Side-chain changes in a minibinder against a Mycobacteriales immunity protein

The starting design is a 94-residue helical minibinder that sits mainly on loops and helical residues of its target, an immunity protein 35 domain-containing protein from Mycobacteriales. All structures and binding outcomes here come from computation, and none has been measured.

Target sequence: MDYHQGMNGISKEAARARAESALADMGIGVEVSILDNSVLETETAWYFPYNSTEYIAHGTVSAALAGNLPVKVPKDGTAIGYDLPPGRR

Starting design: MSEKEFAKRVLDRVLEVGVEVADAKSSEEIVRIIIDFIEDMIRMGQTELSPQVNHLVRMLKSQGRREAIRRLIKALENKGFYNLAREAREILNQ

Binder helix 1 lies against target Y55, V61, A66 and L84 and forms a salt bridge with target R89. Helix 3 covers target M26, I28, Y50, Y82 and the loop around A66. Each variant is made from, and compared with, the baseline, meaning the best design so far. All changes are in the binder.

Variant 1 combines L11P and M59E. Binder L11 rests on target Y55, and binder M59 on target M26 and Y82. Predicted affinity decreases sharply, and no reliable bound arrangement emerges. Proline may disrupt helix 1, and glutamate may put a charge on a hydrophobic patch, but their effects cannot be separated.

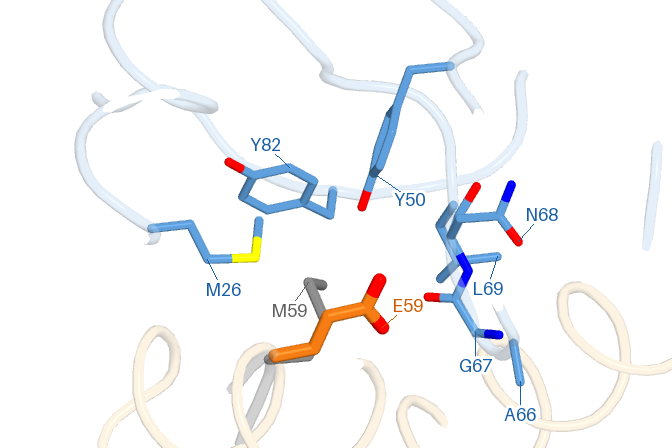
M59E overlaid on the baseline pose, with the old side chain gray, the new one orange and target residues, including M26 and Y82, blue. In every panel, a dashed line is a polar contact in that particular model; the discussion ignores those that don't recur across predictions.

Variant 2, L56S, replaces a helix 3 leucine that touches target A66. The predicted effect is strongly negative, leaving the binder's placement uncertain. Small, polar serine probably cannot reproduce leucine's fit against the alanine methyl group.

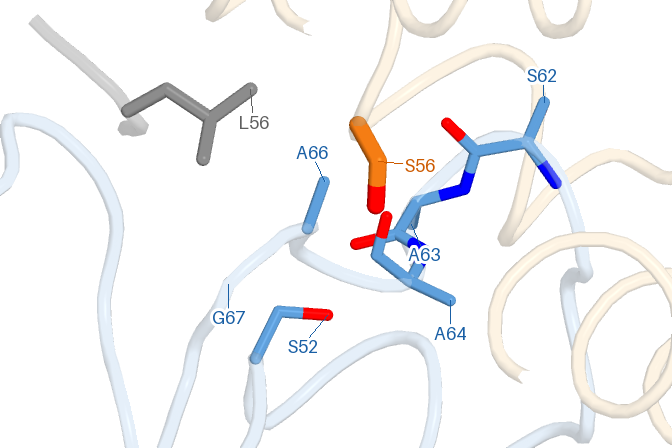
L56S overlaid on the baseline pose, near target A64, A66 and G67.

Variant 3 makes G18H in helix 1, where the glycine grazes target G67 and L69. It is predicted to weaken binding greatly. No dependable complex results, plausibly because a ring needs more room than exists beside this loop.

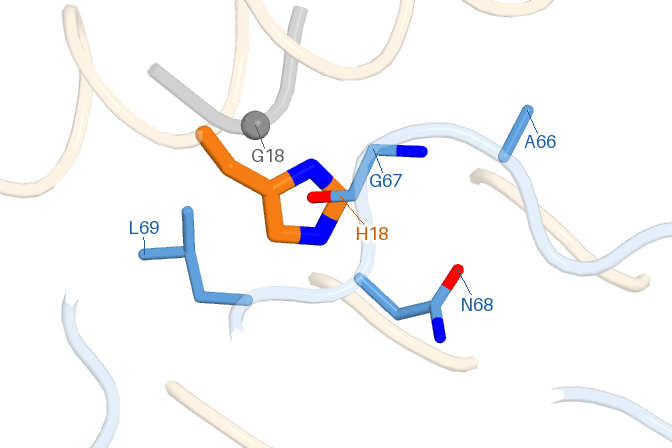
G18H beside target A66, G67, N68 and L69.

Variant 4 pairs H55Y with S62W. Binder H55 sits among target I28, Y50, L65 and N68, hydrogen bonding to Y50 and the A66 backbone, while binder S62 just reaches target M26. Predicted affinity decreases greatly, with no clear binding mode. Tyrosine may overfill the histidine site, although the bulky tryptophan could also be responsible.

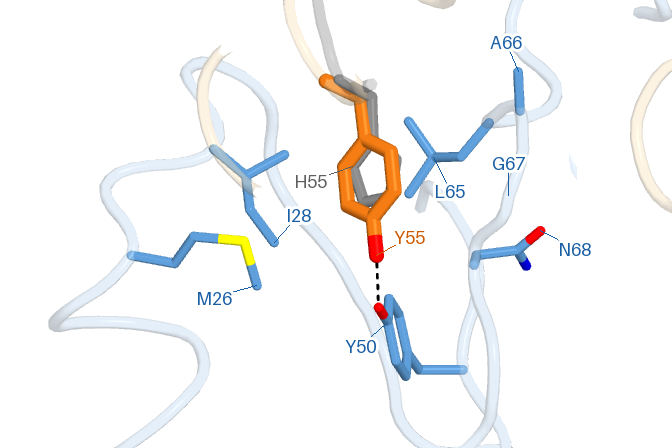
H55Y among target I28, Y50, L65 and N68.

Variant 5, M59I, changes only the methionine lying on target M26 and Y82. The predicted effect is large and negative, and the binder cannot be placed reliably. Isoleucine is also hydrophobic, so methionine's reach and unbranched shape probably matter.

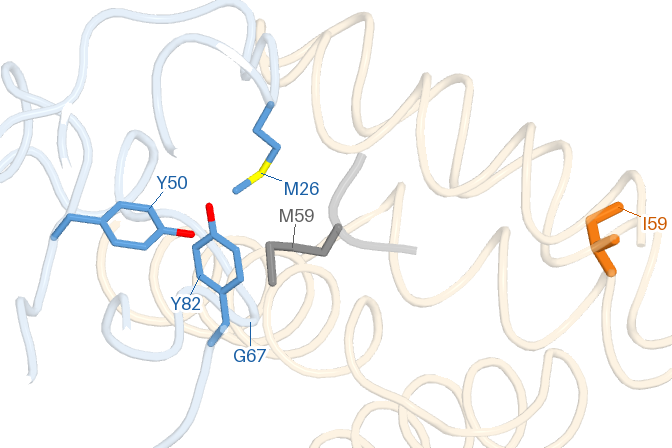
M59I overlaid on the baseline pose, near target M26, Y50 and Y82.

Variant 6 introduces Q52F. This helix 3 glutamine hydrogen bonds to the backbone of target S62 and A64 and touches A66. The change is predicted to weaken binding severely, and the complex is poorly defined. A likely reason is that phenylalanine adds bulk while offering those backbone groups no partner.

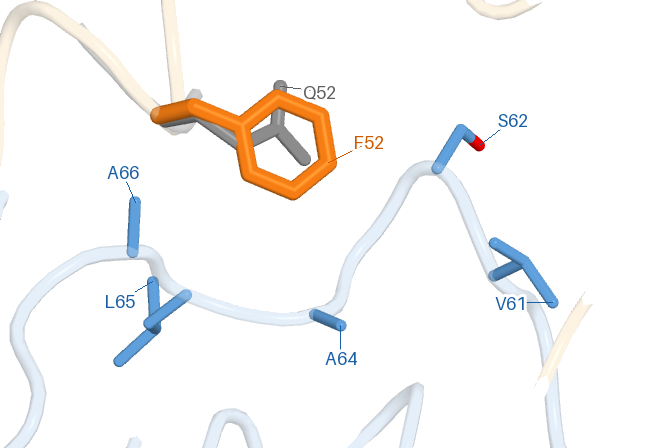
Q52F near target S62, A64 and A66.

Variant 7, A7R, replaces a helix 1 alanine in marginal contact with target V61. Predicted affinity increases greatly, and A7R enters the baseline. The arginine lies against target V61 and hydrogen bonds to the backbone of target G59, while binder F37 in helix 2 loses contact with target A66. The gain probably reflects a side chain long enough to cover the valine and reach a backbone carbonyl.

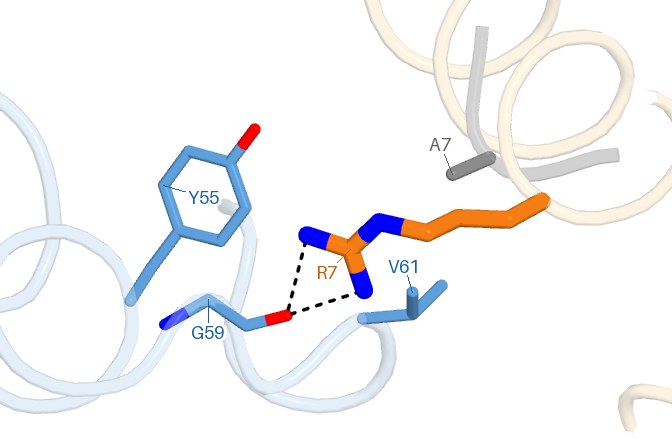
A7R with target Y55, G59 and V61.

Variant 8 combines V10L and D23E in helix 1. Binder V10 touches target V61, and binder D23 forms the salt bridge with target R89. The predicted effect is strongly negative. The new leucine still meets V61, but binder L11, which also touches that valine in the baseline, no longer does, and the glutamate hardly reaches R89. Disturbed packing, the lost salt bridge or both may be the cause.

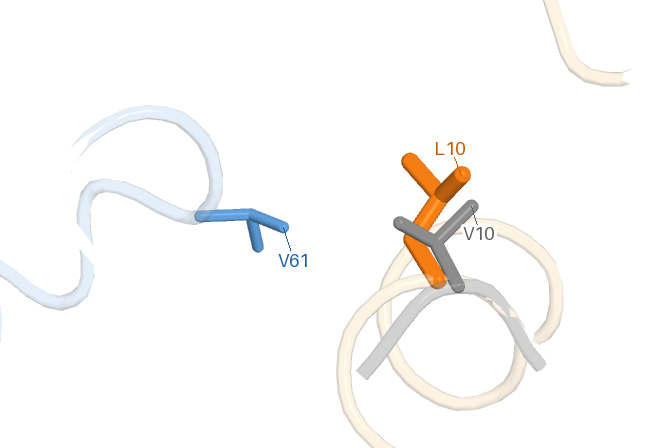
V10L beside target V61.

Variant 9 carries R58I and M59I. Binder R58 lies along target M26, G27 and I28 and hydrogen bonds to the G27 backbone, while binder M59 meets target M26 and Y82. Predicted affinity decreases steeply, without a credible bound structure. M59I was unfavorable alone, so any further cost of removing the arginine is unclear.

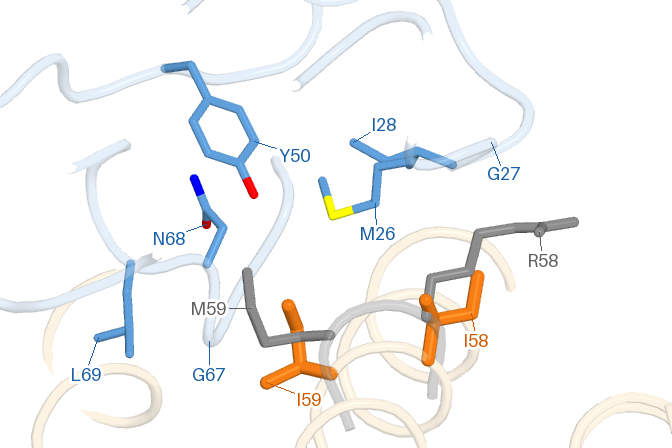
R58I and M59I near target M26, G27, I28 and Y50.

Variant 10 joins L11R to D23E, altering the leucine on target Y55 and V61 and the aspartate paired with target R89. The pair is predicted to weaken binding greatly. The new arginine only brushes Y55, and the glutamate only brushes R89. Lost hydrophobic packing and lost charge pairing could each contribute.

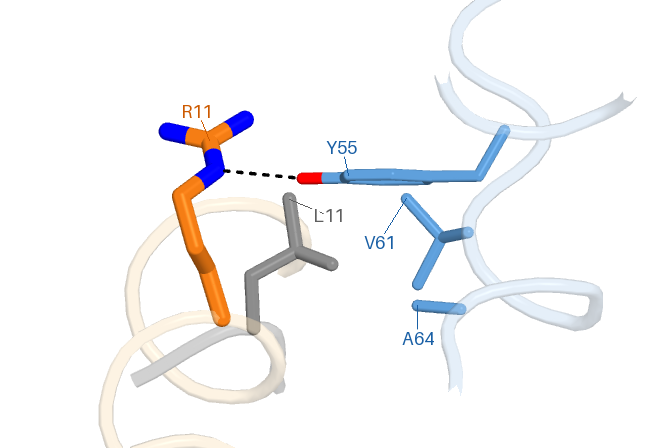
L11R with target Y55, V61 and A64.

Variant 11 is H55E. In the baseline, this histidine contacts target I28, Y50, L65, G67 and N68 and retains its hydrogen bonds. The predicted effect is strongly negative, with no trustworthy placement. A carboxylate is probably costly to bury in this partly hydrophobic site and cannot pack like a ring.

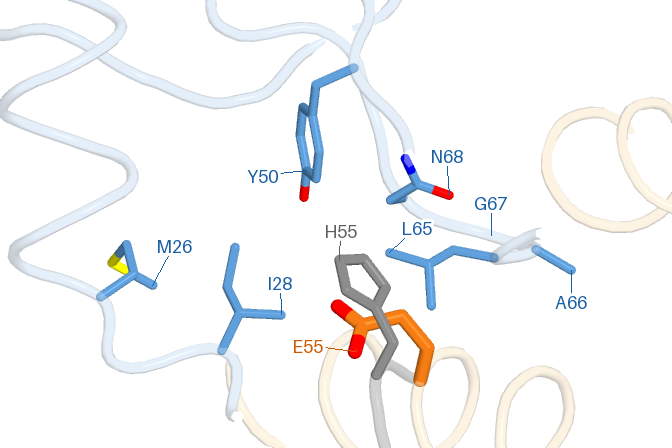
H55E among target I28, Y50, L65 and N68.

Variant 12, H55F, exchanges the same histidine, bonded to target Y50 and A66, for a nonpolar ring. Predicted affinity decreases sharply. Phenylalanine occupies the site and also packs against target M26 and A66, but makes no hydrogen bonds. Elsewhere, binder F37 regains target A66, binder R58 bonds to the target I28 backbone, and binder L11 loses target V61. Added packing apparently cannot replace histidine's polar interactions.

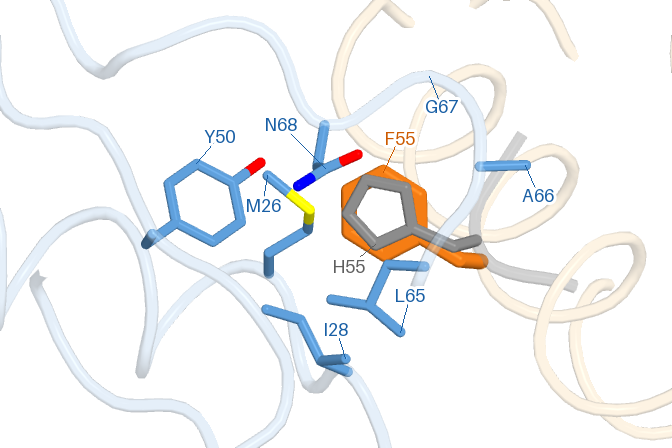
H55F among target M26, I28, Y50 and A66.

Variant 13 combines Q52A and H55Q, changing the residues that bond to the backbone of target S62, A64 and A66 and to target Y50. It is predicted to weaken binding severely, and the binding mode is unresolved. Alanine cannot make the side-chain bonds, and glutamine may mimic histidine poorly, but neither change is isolated.

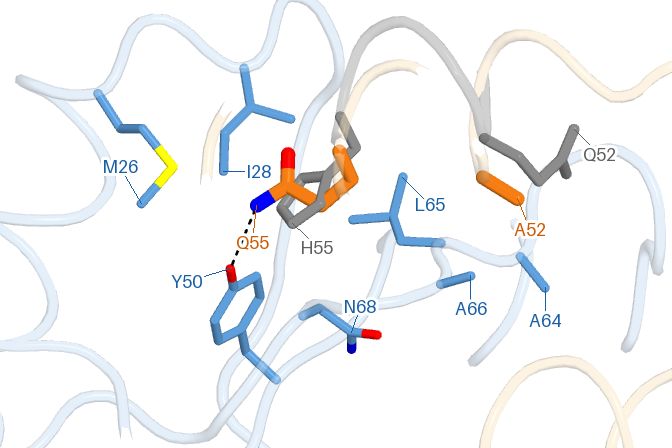
Q52A and H55Q near target Y50, A64 and A66.

Variant 14, L56Y, enlarges the leucine resting on target A66. The predicted effect is large and negative, with no convincing complex. Since serine also fared badly here, the position seems to need a medium-sized nonpolar side chain.

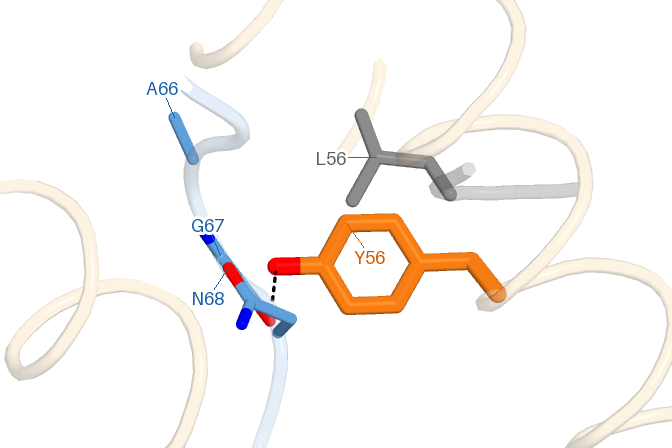
L56Y beside target A66, G67 and N68.

Variant 15 makes L11F and G18H. The leucine contacts target Y55 and V61, and the glycine lightly touches target G67. Predicted affinity decreases greatly, and the binder's position is uncertain. G18H was unfavorable alone and could account for this, so little can be inferred about the phenylalanine.

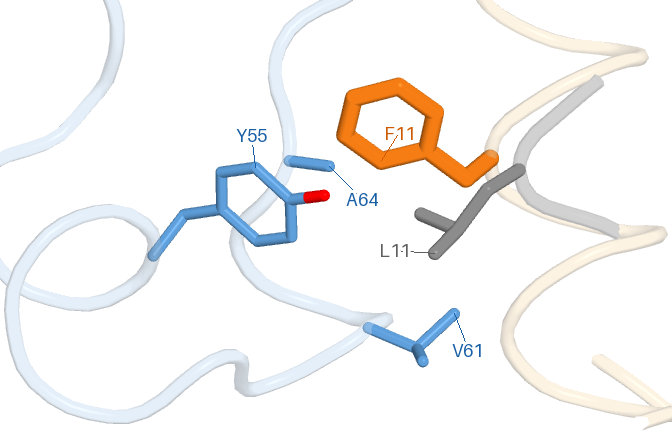
L11F overlaid on the baseline pose, near target Y55, V61 and A64.

Variant 16 pairs V14I with S62I. Binder V14 in helix 1 rests on target A66, and binder S62 in helix 3 skims target M26. The predicted effect is positive, and both changes join the baseline. Binder I14 keeps the A66 contact, I62 now packs against M26, and binder P51 gains contact with target A63. Better hydrophobic coverage is a plausible reason, though neither change can be credited alone.

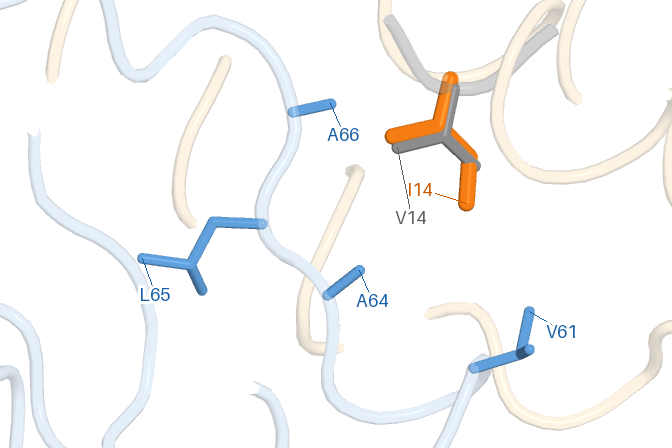
V14I with target V61, A64, L65 and A66.

Variant 17, Q52D, replaces the glutamine that touches target A66 and bonds to the backbone of target S62 and A64. It is predicted to weaken binding greatly, yielding no reliable arrangement. Aspartate is shorter and, like phenylalanine and alanine, lacks a side-chain donor for backbone carbonyls, which probably explains the loss.

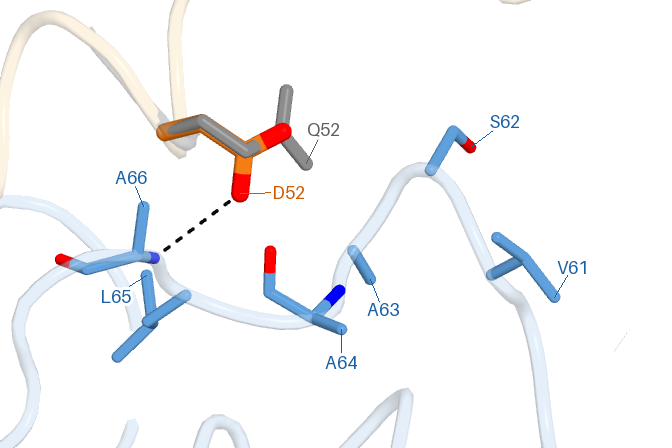
Q52D near target S62, A64 and A66.

The best design overall is variant 16, carrying A7R, V14I and S62I. Its predicted affinity is far above that of the starting design, and its interface is modelled with confidence.

Final design: MSEKEFRKRVLDRILEVGVEVADAKSSEEIVRIIIDFIEDMIRMGQTELSPQVNHLVRMLKIQGRREAIRRLIKALENKGFYNLAREAREILNQ

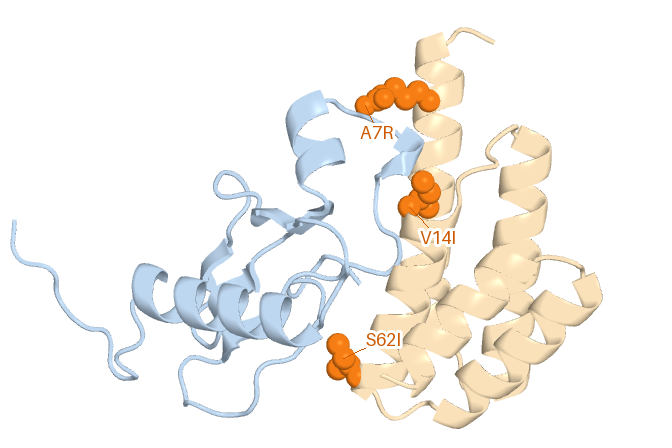
The final complex, with the target pale blue, the binder pale orange and the side chains from A7R, V14I and S62I as orange spheres.

Against this target, the predictions favor closely fitted hydrophobic packing combined with hydrogen bonds to exposed backbone. On binder helix 3, they favor glutamine at 52 for the backbone of target S62 and A64, histidine at 55 for the site around target Y50, leucine at 56 for target A66, and methionine at 59 for target M26 and Y82. Binder R58 bonds to the target backbone from M26 to I28, though its contribution is not isolated. On helix 1, they favor arginine at 7 reaching target G59, with binder V10 and L11 retained over target V61. Isoleucines at binder 14 and 62 are favored as a pair.

The predictions disfavor histidine in place of binder G18 and every replacement tried at binder 52, 55, 56 and 59, even chemically similar ones. Both combinations containing D23E also fare poorly, although the salt bridge to target R89 is not among the final design's contacts.